The target is a diguanylate cyclase from the Vibrio harveyi group: MALILLDVDFFKPFNDNYGHIEGDRCLQALANQLKVTFSRSGEYVGRYGGEEFVILLGGTDANGAEKEAERIHKAILCLEYKHEYSSIESFVTVSQGVFVFQATGKENIADLYATADRALYTSKSRGRNTYTVVNAS

The starting binder is a 117-residue nanobody: QVQLQESGGGLVQAGGSLRLSCAASGSNIHFFAMGWYRQAPGKQRELVAVIIVDGPVYADSVKGRFTISRDNAKNTVYLQMDSLRPEDTAVYYCNAVAVREGGREYWGQGTQVTVSS

The two are predicted to dock like this:
């Protein structure tokens, strides 16, 4: 299984310059794109708070999780949603923290989220617009 | 802050069913990964089931027998336990994990489930 935490890069400057109505439209466009990308059984997409998304992918190993993170990266860029106030791109980008695990019954759910959150932080500190995959094995 | 209160535990014969409830207060369960753990005497607490982004995740030992669900309107999470076995005997704990805040977690006090042969 893969747990993916996802943040929209430079979303505060986006809202500060385009306004909150356009910000909400951007988040809706991203949400719709993610739901289209992950529409199969065992795939779940949710939005939490402002610019944060959580994705759960069943049946995914480390190689599959990296492929799915690349699919997310390409799907978001493919929208070509303008972001002239980003420090890193002309379009809206996202940073991802990916944790690959097996549901054995020994897991602590708080540790799953904490690990994915640290991976997300690593992606942001590496310059954003990227993903970091952590495998439980 | 969220407070969790379990109910619905009790004594049941093997093959029977129980439904556990976890009523939350102080915050909306939508913002949490909601789940159930259990601890048998002399054993470590283990994950039973969790809802992550509307996706249920089950431990192998309960898959096909237990069903986790939530009712956001009642701010409540349920565990439907069918085909109960003596090895399901444990204290069952409700757990909430805040999606933000680095995975901060909250626990209920627990409810006893006892399955007799």
């Amino acid at each position: 299984m893969a747990l993916i935490l996802l943040d929209v890069d430079f979303f505060k400057p986006f809202n500060d310059n385009y306004g909150h109505i356009e910000g909400d439209r951007c988040l809706q466009a991203l949400a719709n794109q993610l739901k289209v990308t992950f529409s199969r059984s065992g795939e779940y997409v949710g939005r939490y708070g402002g610019e944060e998304f959580v994705i759960l992918l069943g049946g995914t190993d480390a190689n599959g999780a990296e492929k799915e993170a690349e699919r997310i990266h390409k799907a978001i860029l493919c929208l070509e949603y303008k972001h002239e106030y980003s420090s890193i791109e002309s379009f809206v980008t996202v940073s991802q923290g990916v944790f690959v695990f097996q549901a054995t019954g020994k897991e602590n759910i708080a540790d799953l989220y904490a690990t994915a959150d640290r991976a997300l932080y690593t992606s942001k500190s590496r310059g954003r617009n990227t993903y970091t995959v952590v495998n439980a094995s | 802050q969220v407070q969790l209160q379990e109910s619905g535990g009790g004594l049941v014969q093997a093959g029977g069913s129980l439904r556990l409830s976890c009523a939350a207060s102080g915050s909306n369960i939508h913002f949490f990964a909601m789940g159930w753990y259990r601890q048998a005497p002399g054993k470590q607490r283990e994950l039973v089931a969790v809802i992550i982004v509307d996706g249920p995740v089950y431990a192998d030992s309960v898959k096909g027998r237990f069903t986790i669900s939530r009712d956001n309107a009642k701010n409540t999470v349920y565990l439907q336990m069918d085909s109960l076995r003596p090895e399901d005997t444990a204290v069952y704990y409700c757990n909430a994990v805040a999606v933000r805040e680095g995975g901060r977690e909250y626990w209920g006090q627990g409810t006893q489930v006892t399955v007799s042969s």

The site spans target strands carrying Y44, Y48, V54 and L56, a helix carrying I109, A110 and Y113, and a loop around G105. The binder's CDR2 lies mainly against the strands, CDR3 reaches from the helix to target Y48 and E52, and framework residues Y37 and L47 hydrogen-bond to the target backbone.

Every structure and binding effect described here is computed rather than measured. Numbering is sequential along each chain, with no antibody scheme, and residues belong to the binder unless labelled as the target's.

## Mutant 1: positions 57 and 95

V to P at position 57 with N to Q at position 95 is predicted to bind far more loosely than the start. V57 in CDR2 rests against target M1, while N95 has no steady partner. The mutant has no reliable pose. Proline may distort CDR2, but the two effects cannot be separated.

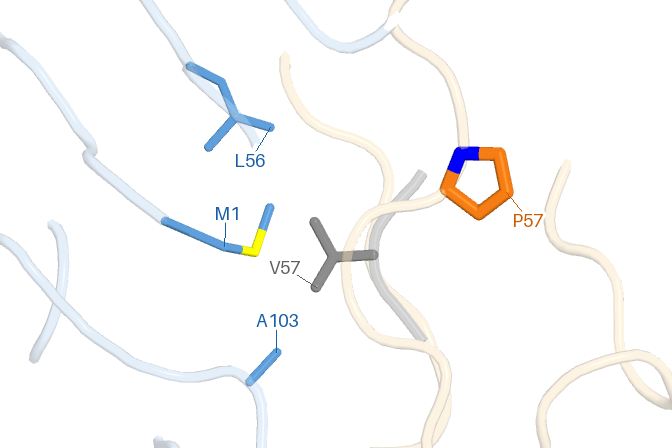
V to P at position 57, overlaid on the earlier pose near target M1, L56 and A103, with the old side chain gray, the new orange and target residues blue. Throughout, dashed lines are the polar contacts of just the one model drawn; a bond that most other predictions lack is treated as absent in the text.

## Mutant 2: positions 55 and 99

After G to F at position 55 and V to P at position 99, predicted binding falls sharply. G55 grazes target Y44 and L56, and V99 in CDR3 lies against target Y48 and Y113. No convincing pose emerges, perhaps because phenylalanine crowds one loop while proline constrains the other.

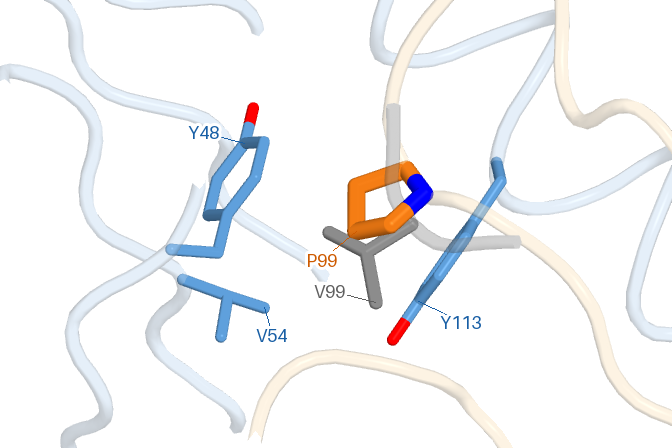
V to P at position 99, near target Y48, V54 and Y113.

## Mutant 3: positions 99 and 105

Here V to P at position 99 joins E to Q at position 105, giving a looser modelled binder. P99 still meets both target tyrosines, Q105 keeps the contact with target A110, and F31 gains target R47 and Y48. These contacts do not explain the decline.

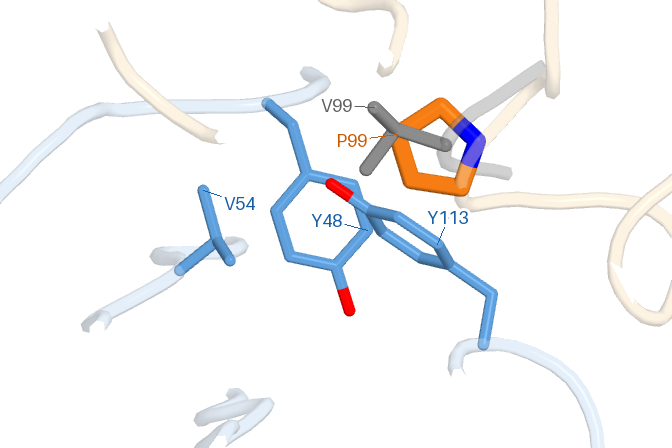
V to P at position 99, beside target Y48, V54 and Y113.

## Mutant 4: positions 52 and 54

The mutant with I to S at position 52 and D to Q at position 54 is expected to bind far worse. In CDR2, I52 leans on target L56 and D54 brushes target Y44. The new pose is uncertain, but small, polar serine plausibly gives up hydrophobic packing.

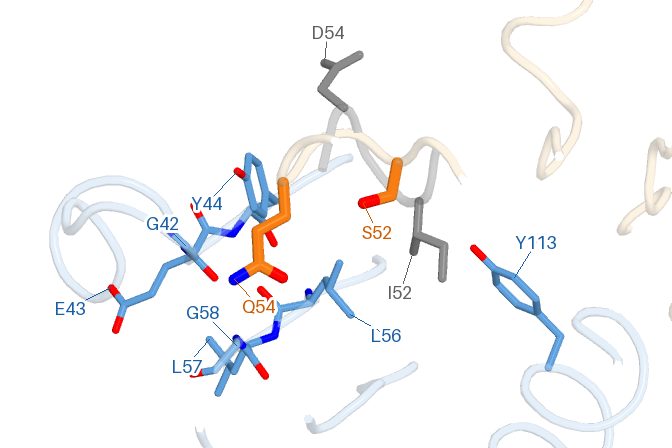
I to S at position 52 and D to Q at position 54, overlaid on the earlier pose near target Y44 and L56.

## Mutant 5: positions 33 and 52

A to V at position 33 with I to S at position 52 is predicted to be far looser than the best design so far. A33 in CDR1 and I52 originally meet target Y113 and L56 respectively, and the mutant cannot be placed confidently. Suspicion falls again on S52, though it is never tested alone.

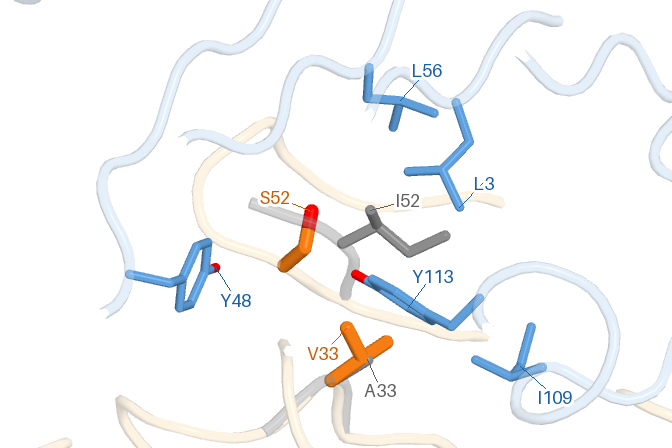
A to V at position 33 and I to S at position 52, overlaid on the earlier pose near target L56 and Y113.

## Mutant 6: positions 55 and 100

Following G to R at position 55 and R to I at position 100, computed binding is greatly reduced, with no dependable pose. Isoleucine cannot keep the salt bridge between R100 and target E52, and arginine may be too bulky where G55 skims target Y44 and L56.

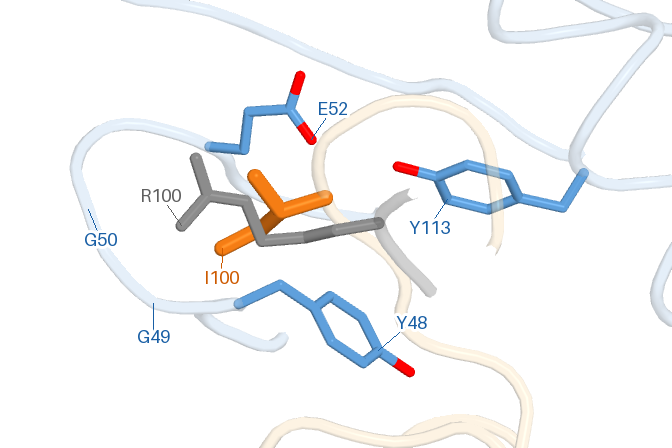
R to I at position 100, near target Y48, G49 and E52.

## Mutant 7: positions 31 and 58

This mutant pairs F to W at position 31 with Y to K at position 58, and is modelled as a far looser binder. F31 only grazes target Y48, as Y58 does target A103. Without a trustworthy new pose, such light contacts leave the loss unexplained.

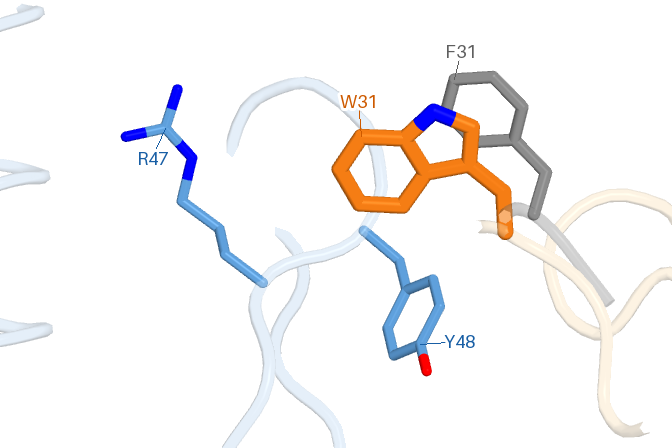
F to W at position 31, overlaid on the earlier pose near target R47 and Y48.

## Mutant 8: positions 58 and 99

The mutant with Y to L at position 58 and V to L at position 99 is predicted to bind better. It becomes the best design so far, and both mutations carry forward.

L58, like the tyrosine, only brushes target A103. L99 keeps target Y48 and Y113 and adds a backbone hydrogen bond to the latter. Elsewhere, F31, Y37 and L47 gain packing against target Y48, I109 and E107 respectively, while A33 and V97 lose target Y113 and I52 loses target L56. Leucine's longer reach may suit the two aromatic rings, although neither mutation can be credited alone.

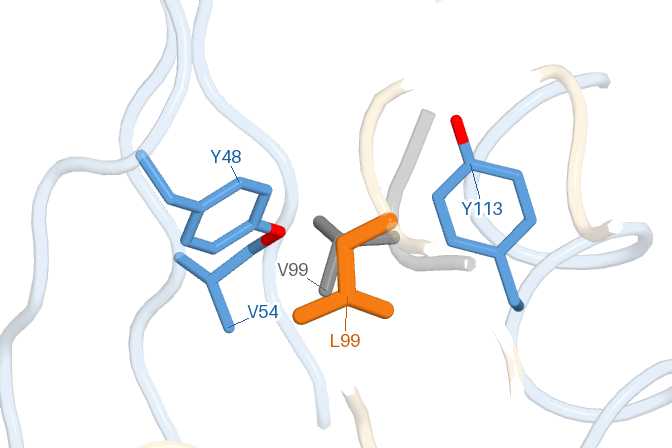
V to L at position 99, near target Y48, V54 and Y113.

## Mutant 9: positions 54 and 99

D to S at position 54 with L to I at position 99 is expected to be far looser than the new best design. No reliable pose shows whether I99 keeps leucine's contacts with target Y48 and Y113. Isoleucine branches nearer the backbone and may fit poorly, or the lost charge of D54 may matter.

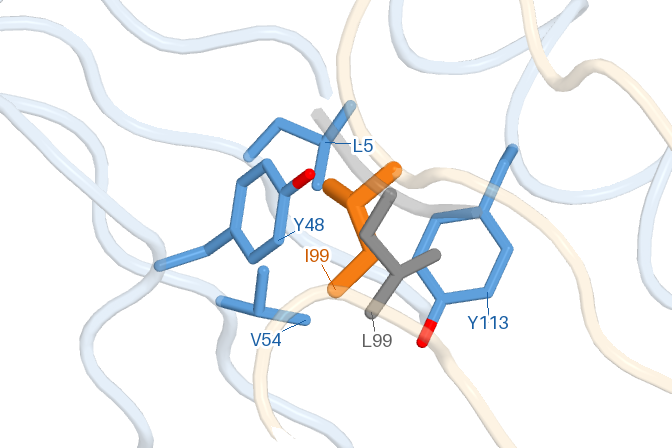
L to I at position 99, near target L5, Y48, V54 and Y113.

## Mutant 10: positions 55 and 103

After G to V at position 55 and G to M at position 103, predicted binding is reduced. Both glycines make only glancing contact, whereas V55 presses on target Y44, V54 and L56, and M103 on target Y113 and A114. Other contacts form too, but F31 loses target Y48 and V53 loses target G46 and V54. Filling space may have displaced useful neighbours.

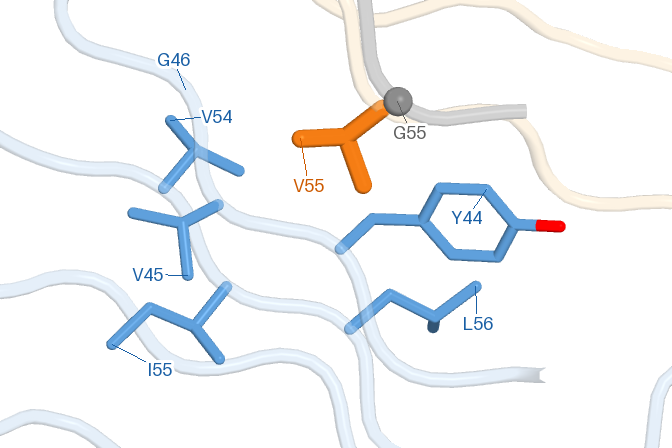
G to V at position 55, with the old binder overlaid on the new pose near target Y44, V54 and L56.

## Mutant 11: positions 31 and 56

Here the mutations are F to L at position 31 and P to Q at position 56, and the modelled binder is far looser. Packing on target Y48 fades at position 31, and Q56 lacks proline's steady contact with target Y44. A33 regains target Y113, but the backbone hydrogen bonds from D60 to target A103 and L99 to target Y113 disappear, suggesting a wider disturbance.

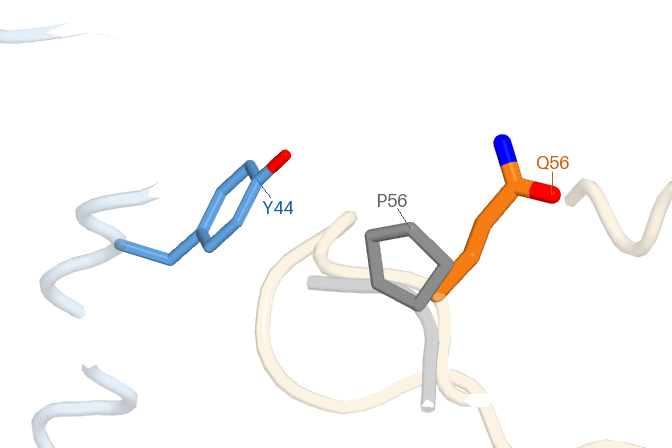
P to Q at position 56, beside target Y44.

## Mutant 12: positions 56 and 58

The mutant with P to S at position 56 and L to G at position 58 is predicted to bind worse. S56 only skims target Y44, and G58 loses the faint contact with target A103. Gains elsewhere, including a hydrogen bond from E105 to target N108, apparently do not compensate. Proline's ring may suit the tyrosine better than either polar replacement.

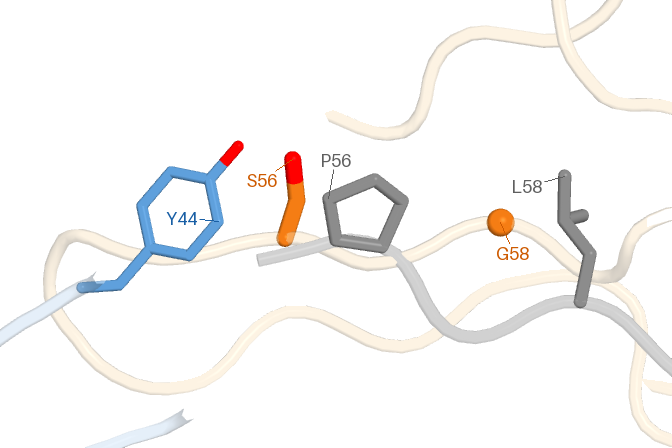
P to S at position 56 and L to G at position 58, with target Y44.

## Mutant 13: positions 99 and 103

L to K at position 99 with G to D at position 103 is expected to be far looser than the best design so far. L99 rests on target Y48 and Y113, and G103 grazes target A110 and Y113. The mutant has no clear pose, possibly because burying charges on this largely nonpolar patch is costly.

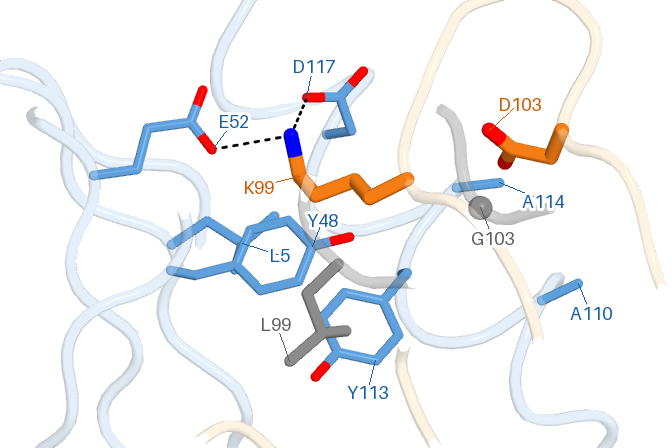
L to K at position 99 and G to D at position 103, near target Y48, A110 and Y113.

## Mutant 14: positions 31 and 59

Following F to S at position 31 and A to H at position 59, computed binding drops steeply. S31 still meets target Y48. Where alanine skims the target loop, H59 lies against target T104 and G105 and hydrogen-bonds to the former's backbone. However, D60 again loses its backbone bond to target A103, which may outweigh that gain.

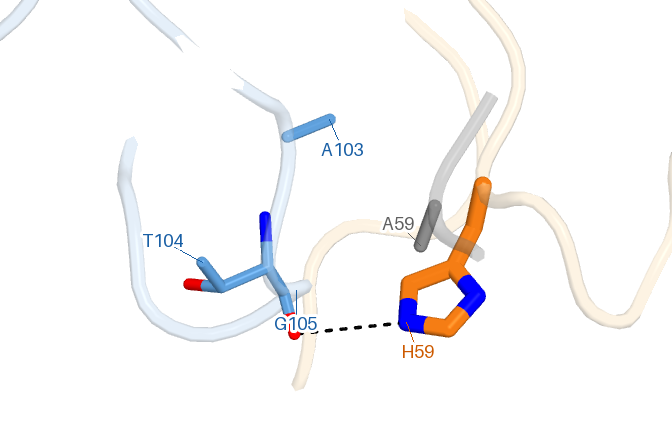
A to H at position 59, near target A103, T104 and G105.

## Mutant 15: positions 97 and 105

This mutant combines V to I at position 97 with E to Y at position 105, giving a far looser predicted binder. V97 sits on target I109 and A110, and E105 also meets that alanine. No credible pose results, so there may be little room for larger side chains against the helix.

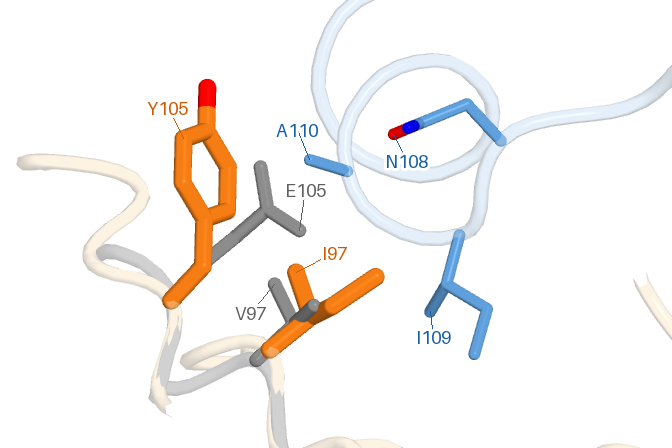
V to I at position 97 and E to Y at position 105, overlaid on the earlier pose near target N108, I109 and A110.

## Mutant 16: positions 52 and 103

The mutant with I to R at position 52 and G to I at position 103 is expected to bind far worse. In the best design so far, I52 contacts target L3 and G103 brushes the helix. The new pose is unresolved, but a charge among hydrophobic residues and a stiffer CDR3 are both plausible costs.

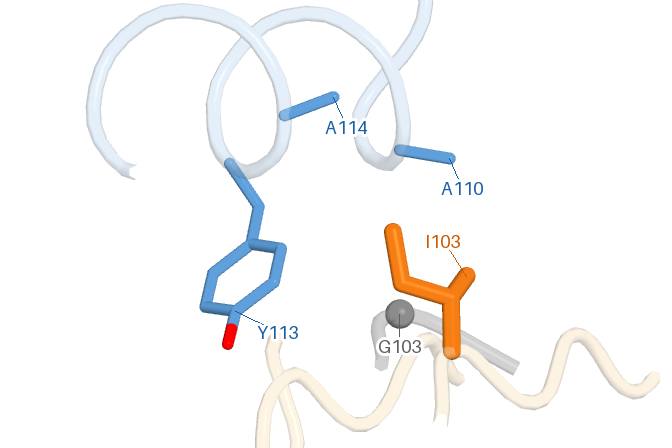
G to I at position 103, overlaid on the earlier pose near target A110, Y113 and A114.

## Mutant 17: positions 53 and 58

V to T at position 53 with L to V at position 58 is predicted to bind more tightly than the best design so far, and both mutations are kept.

V53 rests on target G46 and V54. T53 instead lies against target Y44 and Y48, and hydrogen-bonds to target Y48 and to the backbone of target V45 and G46. Threonine is close to valine in shape, and its hydroxyl may satisfy the strand's polar groups. V58 still only grazes target A103, while R100 and E105 lose some packing. The contacts point to T53, though its effect is not isolated.

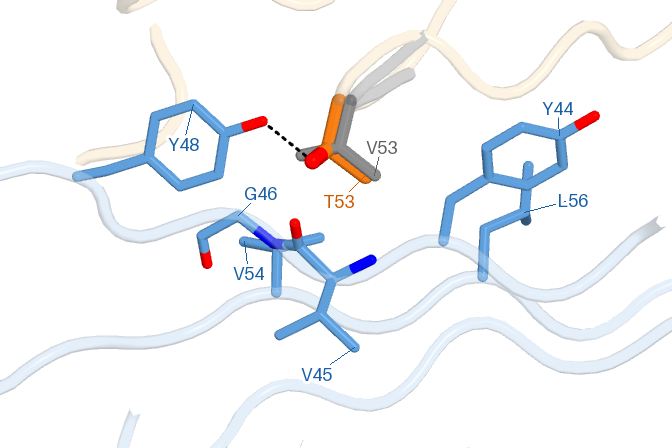
V to T at position 53, near target Y44, V45, G46 and Y48.

## The resulting design

Mutant 17 is the overall best, differing from the start by T53, V58 and L99, and is predicted to bind far better than it: QVQLQESGGGLVQAGGSLRLSCAASGSNIHFFAMGWYRQAPGKQRELVAVIITDGPVVADSVKGRFTISRDNAKNTVYLQMDSLRPEDTAVYYCNAVALREGGREYWGQGTQVTVSS

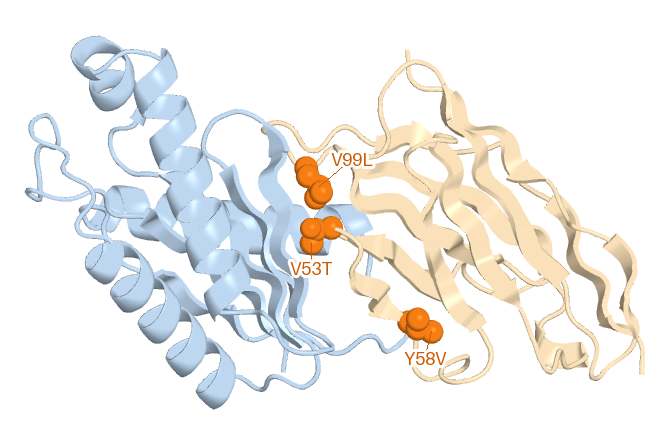
The final complex, with the target pale blue, the binder pale orange and side chains that differ from the start as orange spheres.

The predictions favor hydrophobic packing secured by hydrogen bonds to the target backbone. On the strands, that means a small hydroxyl-bearing threonine at position 53, proline at 56 against target Y44, and nonpolar residues at 52 and 57. Toward the helix, it means leucine at 99 against target Y48 and Y113, and compact valines at 50 and 97 against target I109. Framework residues Y37, L47 and D60 hold the backbone at target I109, G105 and A103, while H30 holds it at target R47. Position 58 accepts a modest aliphatic side chain.

Because the mutations come in pairs, the warnings are tentative. The predictions disfavor designs with serine or arginine at 52, polar residues at 56, proline, isoleucine or lysine at 99, or replacements for F31, G55, R100 and G103. They also argue against adding contacts at the expense of existing backbone hydrogen bonds.